Q: The target is the bacterial nucleoid-associated protein GEU71_14350: MQKMMKQAQKMAAEMQKAQDALAEVEVEGQAGGGAVKVVATGDQRIVRVDIAGDMFDGVPDKDDIEILADTVTAAVNDALEKSREAQAEAMGPLAGGLGGMGLPGM

The starting binder is a nanobody, numbered sequentially along its chain: QVQLVESGGGLVQAGGSLRLSCAASRSVKRIIFMGWYRQAPGKQRELVADILRETKTKYADSVKGRFTIARDNAKNTAYLQMNSLKPEDTAVYYCNAAIRDGTPTNLWGQGTQVTVSS

Backbone model:
């Protein structure tokens, strides 16, 4: 009992440390041939959105703004998927370790 | 879930032509961008060509005048006509699309090999 509890506390501490470190990991998503690029953290915060200055010819009209919004959304979702992949890669070994200790639902 | 289905790759002699196609696996509300990236061994993936809806095209400098991108909206398909192929065009070509199917999403195809022999 005490040995299993100590091991669980160690694994939980390691998971928290890995979770905290994800805030410093950056990933990049894109859409539209790189017309929109998005940087996110491993803990799914958006750092910045970069939009190519030549995405449209001249002043964007109403339809161009709708296209831009959709392209930004696609790039954000791409970055967030990469953020989730970074989380899974960082947390997967630790989650498997807790499973090996016989702790259900973790 | 929507997938991008690529075809048209293969082996061709320098100076020859190939036509790549990329189709969405089913109808979606909107296809915003379609295009191709390519990746040669040991190199970074690079944009080759992209088309916004039906009107705005973008090409890598290395392919301008030789490659042409077009869309057939009735078939949810983009085509890349590759003429005057050079050995340096050898790469895996990946279809990429920004689509709206509920939420706007960026999709990648599985890649198709293009090999240009001298």
């Amino acid at each position: 009992m005490q040995k299993m509890m100590k091991q669980a506390q160690k694994m939980a501490a390691e998971m928290q440390k890995a979770q905290d470190a994800l805030a410093e990991v950056e990933v990049e998503g894109q859409a539209g041939g790189g017309a929109v690029k998005v940087v996110a953290t491993g803990d799914q915060r958006i750092v910045r959105v970069d939009i190519a200055g030549d995405m449209f010819d001249g002043v964007p009209d109403k339809d161009d703004i709708e296209i831009l919004a959709d392209t930004v959304t696609a790039a954000v979702n791409d970055a967030l998927e990469k953020s989730r992949e970074a989380q899974a890669e960082a947390m997967g070994p630790l989650a498997g370790g807790l499973g090996g200790m016989g702790l259900p639902g973790m | 879930q929507v997938q991008l289905v690529e075809s048209g790759g293969g082996l061709v002699q320098a100076g020859g032509s190939l036509r790549l196609s990329c189709a969405a696996s089913r109808s979606v509300k909107r296809i915003i961008f379609m295009g191709w990236y390519r990746q040669a061994p040991g190199k970074q993936r690079e944009l080759v060509a992209d088309i916004l809806r039906e009107t705005k095209t973008k090409y890598a400098d290395s392919v301008k005048g030789r490659f042409t991108i077009a869309r057939d909206n009735a078939k949810n398909t983009a085509y890349l006509q590759m003429n005057s192929l050079k050995p340096e065009d050898t790469a895996v070509y990946y279809c990429n699309a920004a689509i709206r199917d509920g939420t706007p999403t960026n999709l990648w195809g599985q890649g198709t090999q293009v090999t240009v022999s001298s």

A: All structures and binding effects here are computed, and none is measured.

Q: The first step makes R30Y, I32N and F33Y in the binder's CDR1. R30 forms salt bridges with target E66 and D70, I32 rests on target I67 and D70, and F33 on target G32, M55 and T71. What should this do to binding?

A: Probably weaken it. No reliable pose emerges. Losing a positive charge and making the neighboring hydrophobic positions more polar could both hurt, but the effects can't be separated.

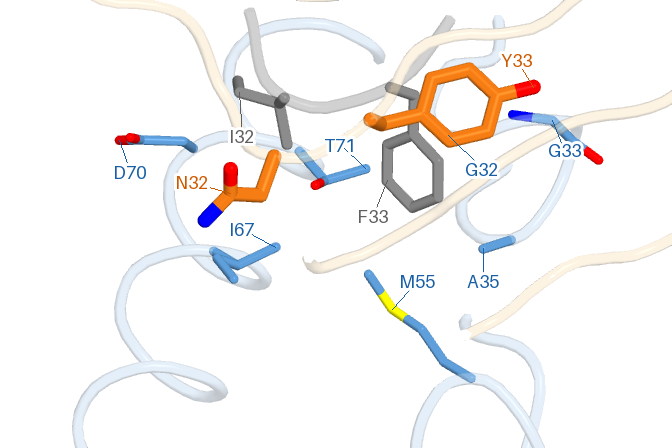
F33Y and I32N near target G32, M55, I67, D70 and T71, with old side chains gray, new ones orange and target residues blue. Here and below, any dashes link polar atoms that lie close in one sampled model; only those that persist from model to model count as bonds in the text.

Q: Take F33I alone, replacing the ring that lies against target G32, M55 and T71. Tighter, looser or the same?

A: Looser, by prediction, with no dependable pose. In this setting, isoleucine may not fill the space the ring occupies.

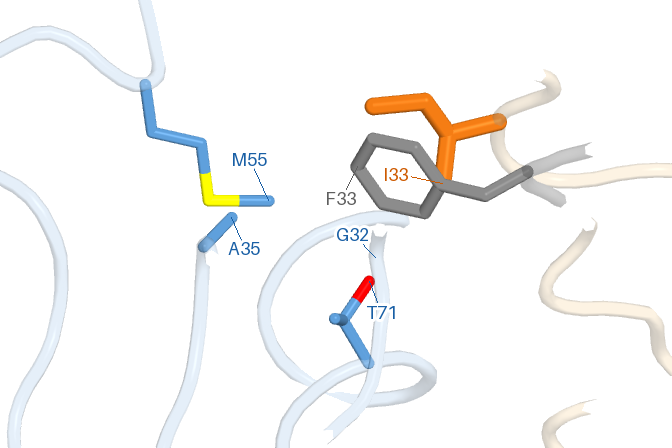
F33I beside target G32, A35, M55 and T71.

Q: In CDR3, binder N106 hydrogen-bonds to the backbone of target Q30 and touches A31 and D78. Is N106D bad news for binding?

A: Yes, it is predicted to be, and the binder's placement becomes uncertain. Aspartate lacks the amide's hydrogen-bond donor and brings negative charge near target D78, either of which might matter in this arrangement.

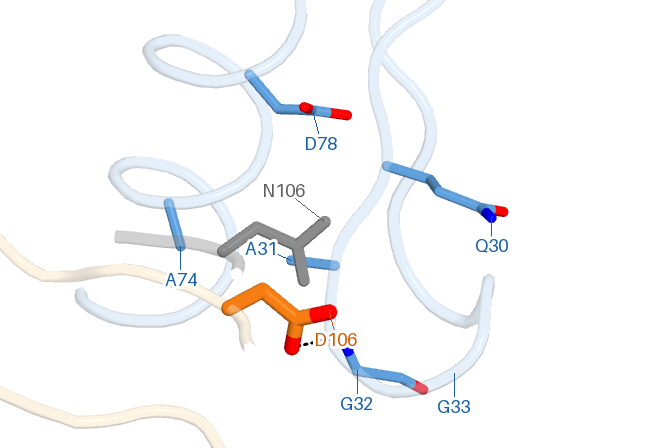
N106D beside target Q30, A31, G32 and D78.

Q: If I introduce R30I, replacing the binder arginine paired with target E66 and D70, does binding go down?

A: Yes, it is expected to drop. I30 finds no lasting contact, and binder R100 stops packing against target D70. A hydrocarbon side chain presumably cannot replace the attraction to this acidic patch.

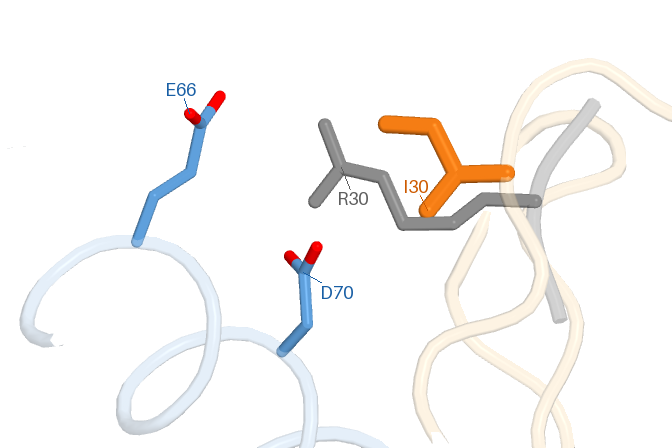
R30I beside target E66 and D70.

Q: Next come I32F, D50H and P104V. Binder I32 touches target I67 and D70, and D50 in CDR2 hydrogen-bonds to the backbone of target G33. P104 in CDR3 sits on target D70 and T73, its backbone bonding to N77. True or false: this binds less well than the current lead.

A: True, far less well in the prediction, and without a convincing pose. Crowding at 32, a disturbed hydrogen bond at 50 or a loosened loop at 104 could each contribute. The starting design remains the lead.

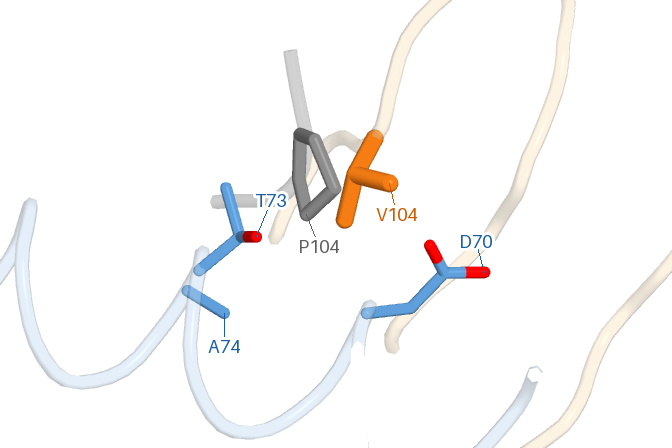
P104V beside target D70, T73 and A74.

Q: Binder A98, in CDR3, only grazes target A31, G32 and A74. Could A98V weaken the interaction?

A: Unlikely; it is predicted to strengthen it, and this becomes the current lead. V98 packs against target A31, probably filling room that alanine leaves empty. Binder R30 and R53 also gain salt bridges to target D63, while P104 loses its backbone bond to N77.

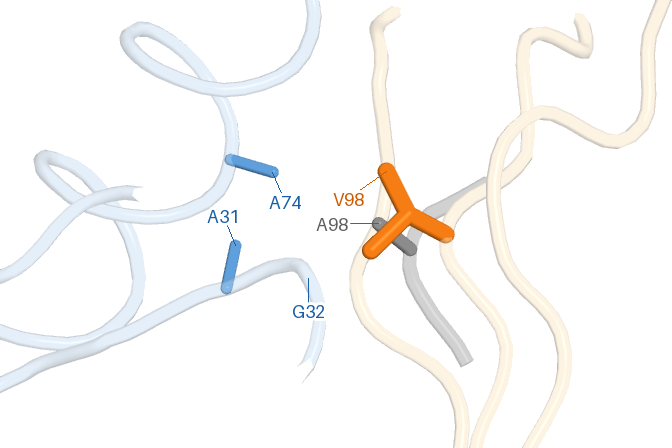
A98V beside target A31, G32 and A74.

Q: Now combine F33I, P104L and N106D. In the current lead, F33 touches target G32, A35, M55 and T71, P104 touches D70 and T73, and N106 bonds to the Q30 backbone. What would you expect?

A: Probably much weaker binding. The pose shifts: I33 meets target I67, L104 adds A74, and D106 touches A31 and bonds to the G32 backbone. Binder L47 leaves target G33, and the salt bridges from binder R53 to D63 and K56 to D57 disappear. Those losses may outweigh the new packing, though no single substitution can be blamed.

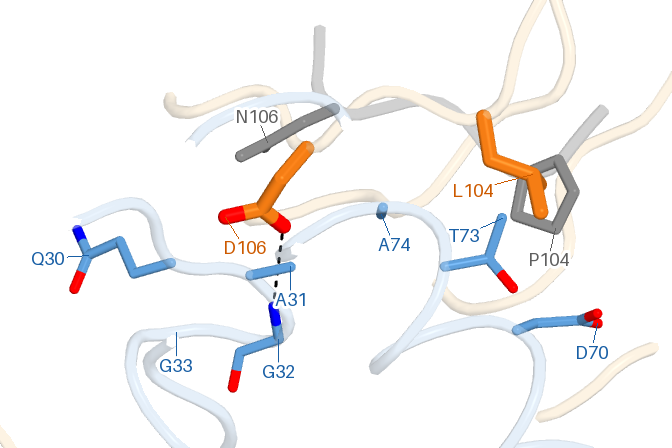
P104L and N106D near target A31, G32, D70, T73 and A74.

Q: Binder R53, in CDR2, pairs with target D63 and D64 and leans on I67. Your verdict on R53K: tighter, looser or the same?

A: About the same, as modelled. Lysine keeps these contacts, likely because it also carries a positive charge on a long stem. The lead retains arginine.

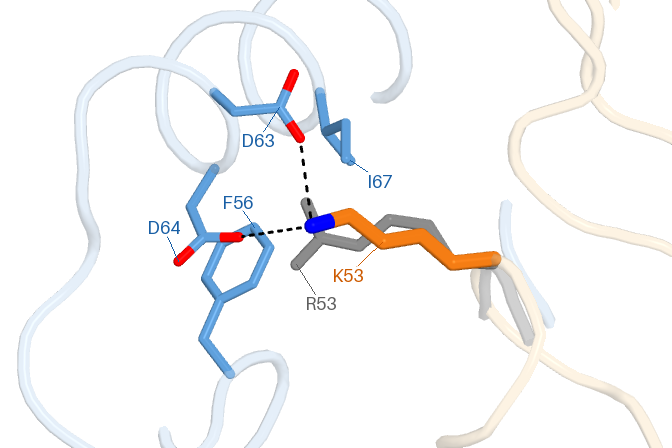
R53K beside target F56, D63, D64 and I67.

Q: Consider F33I, R53G and P104L. These replace the binder's ring on target G32, A35, M55 and T71, its arginine at D63, D64 and I67, and its proline on D70 and T73. Is that bad news?

A: No, the prediction is good news, and all three substitutions enter the current lead. The binder repositions, with I33 on target I67 and T71 and G53 just brushing I67. L104 covers target D70, T73 and A74, and its backbone bonds to N77.

Binder Y37 gains packing on target G33 and a bond to the G32 backbone, and K56 pairs with D61. Binder R30 loses target D63, while L47 and D50 lose their contacts with G33.

F33I and P104L also appear in the unfavorable combination that keeps R53 and adds N106D, so context matters. Glycine may let the binder settle where the aliphatic side chains fit the target helix, but its role is not isolated.

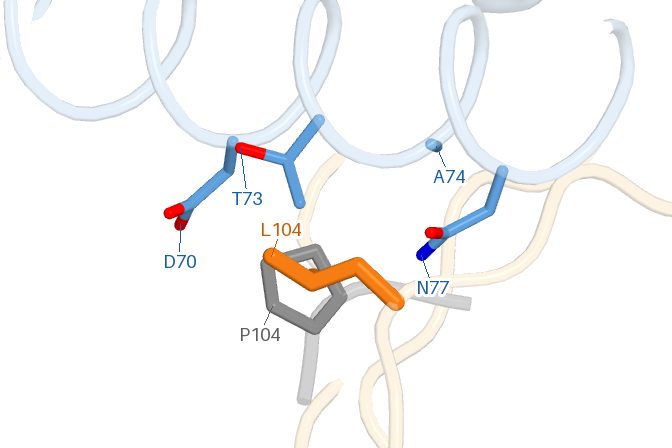
P104L beside target D70, T73, A74 and N77.

Q: Binder N106 now touches target Q30 and A31 and bonds to the G32 backbone. If I introduce N106D here, does binding go down?

A: No, it is predicted to hold roughly steady. D106 keeps the A31 contact and the G32 bond, losing Q30. Unlike the starting arrangement, this one apparently asks little that only an amide can supply. The lead keeps N106.

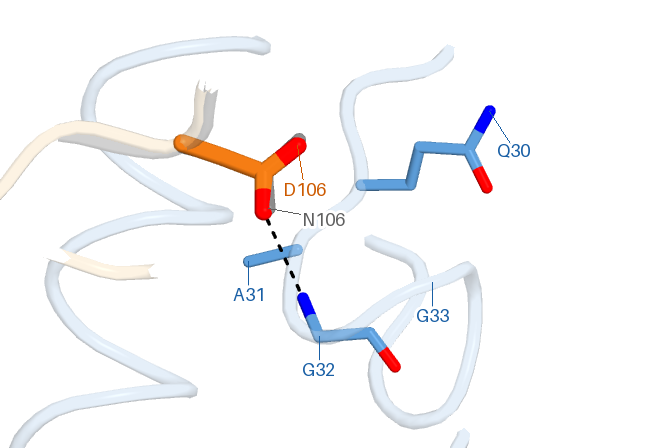
N106D beside target Q30, A31, G32 and G33.

Q: Binder I32 still rests on target I67 and D70. True or false: with I32W, binding falls below the current lead's.

A: True, and the computed drop is large, with no trustworthy pose. Tryptophan is probably too bulky for this spot against the helix.

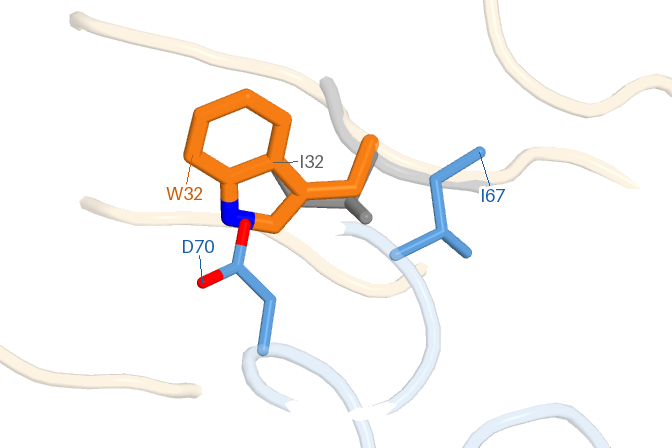
I32W laid onto the earlier design's pose, beside target I67 and D70.

Q: Binder L52 packs against target F56 and I67. K58 bonds to the backbones of target D54 and M55 and touches D57, and R100 pairs with D70. Could L52P, K58R and R100F together weaken the interaction?

A: Yes, they likely weaken it greatly, and no clear pose results. Proline may distort CDR2, arginine may not suit lysine's niche, and phenylalanine cannot form a salt bridge. Their shares are unknown.

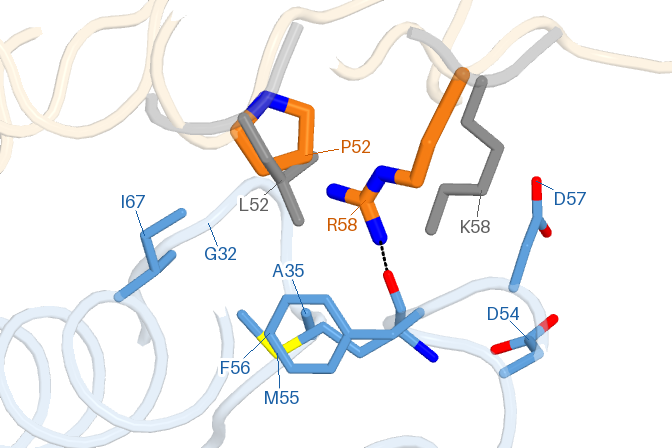
K58R and L52P near target D54, M55, F56, D57 and I67.

Q: Binder L104 lies on target D70, T73 and A74, with its backbone bonded to N77. What should L104R do?

A: Probably little or nothing. R104 preserves those contacts and forms a salt bridge with target D70, while binder R100 loses its own. The stem seems to stand in for leucine, and the charge pairing merely changes hands. L104 stays.

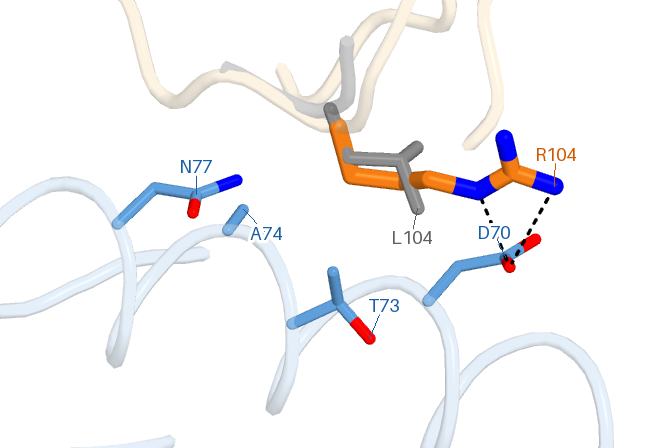
L104R beside target D70, T73, A74 and N77.

Q: The next step is I33V, L52Q and V98T. Binder I33 packs on target I67 and T71, L52 on F56 and I67, and V98 on A31. Tighter, looser or the same?

A: Looser, the prediction says. V33 hardly reaches its partners. Q52 keeps target F56 and bonds to the M55 backbone but loses I67, and T98 trades A31 packing for a bond to the G32 backbone. Binder N96 gains contact with target G33. Taken together, the new hydrogen bonds seem not to repay the lost hydrophobic packing.

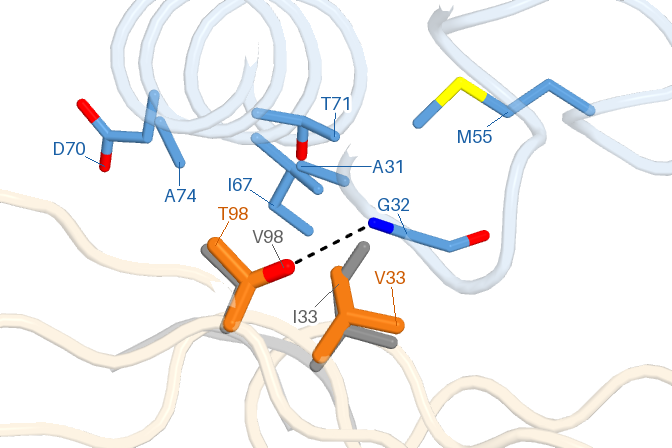
V98T and I33V near target A31, G32, I67 and T71.

Q: Is V98A, which shortens the binder side chain resting on target A31, bad news?

A: Yes, very bad news for predicted binding, with no well-defined pose. Valine is favored over alanine both before and after the repositioning, which suggests that filling this space matters.

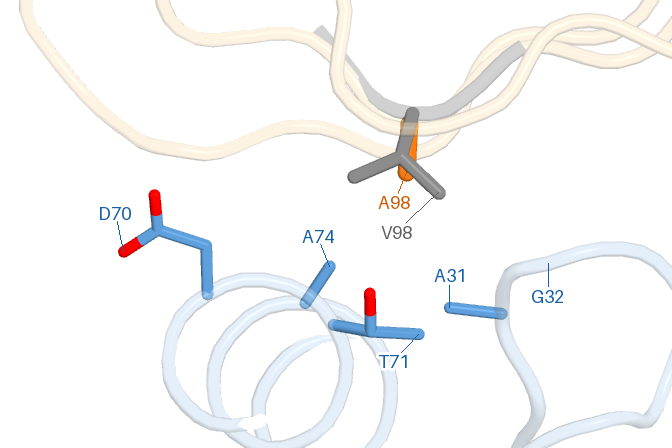
V98A beside target A31, G32 and A74.

Q: Binder G53 only skims target I67. If I introduce G53V, does binding go down?

A: Yes, it is computed to drop. Valine also just skims I67, so the contacts don't explain it. This arrangement might rely on glycine's backbone freedom.

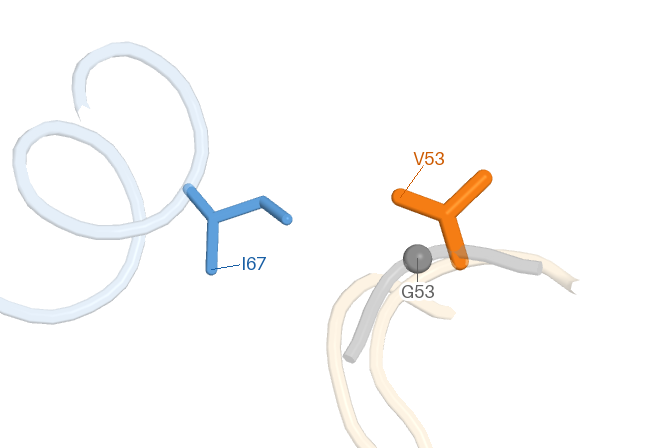
G53V beside target I67.

Q: Binder R100 forms a salt bridge with target D70. True or false: with R100W, the binder does worse than the current lead.

A: True, much worse by prediction, and it cannot be placed with confidence. Tryptophan removes the charge and adds a bulky ring, and either could be responsible.

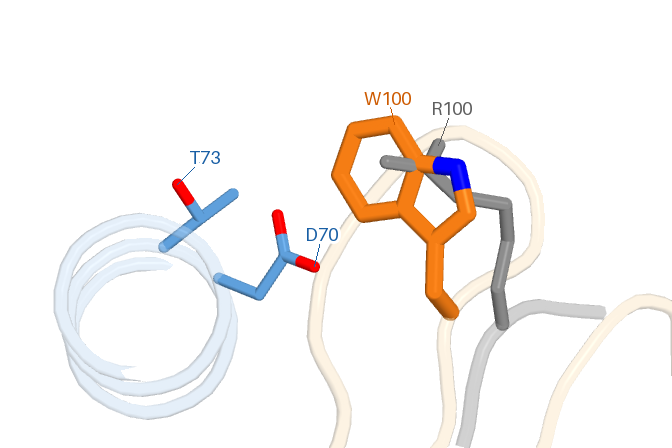
R100W laid onto the earlier design's pose, beside target D70 and T73.

Q: Which design comes out best overall?

A: The one carrying F33I, R53G, A98V and P104L: QVQLVESGGGLVQAGGSLRLSCAASRSVKRIIIMGWYRQAPGKQRELVADILGETKTKYADSVKGRFTIARDNAKNTAYLQMNSLKPEDTAVYYCNAVIRDGTLTNLWGQGTQVTVSS

It is predicted to bind far better than the start, with moderate confidence in the modelled interface.

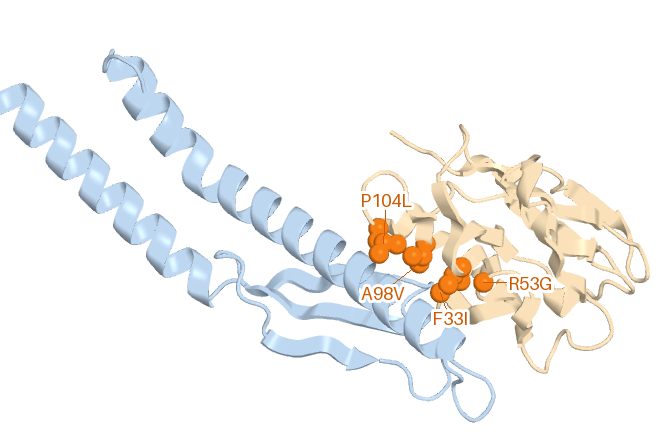
The whole final complex, with the target pale blue, the binder pale orange and side chains that differ from the start as orange spheres.

Q: What does this target want from a binder?

A: The predictions favor medium-sized hydrophobic side chains around target I67, T71 and F56, supplied by binder I32, I33 and L52, and valine at binder 98 against target A31. Binder 104 lies along the target helix, where leucine and arginine do about equally well.

They also favor positive charge facing the acidic surface, especially binder R100 at target D70. Binder K56 pairs with target D61 and D64, and K58 bonds to the loop backbone at D54 and M55. Binder Y37, N96 and N106 hydrogen-bond to the backbone of target G32 or G33, with W108 packed on G33, though of these only 106 is varied.

They disfavor tryptophan at binder 32 or 100, alanine at 98, valine in place of G53, and trading hydrophobic packing for smaller or polar side chains. Preferences at 33 and 106 appear to depend on the pose, so those substitutions are best judged alongside the rest of the design.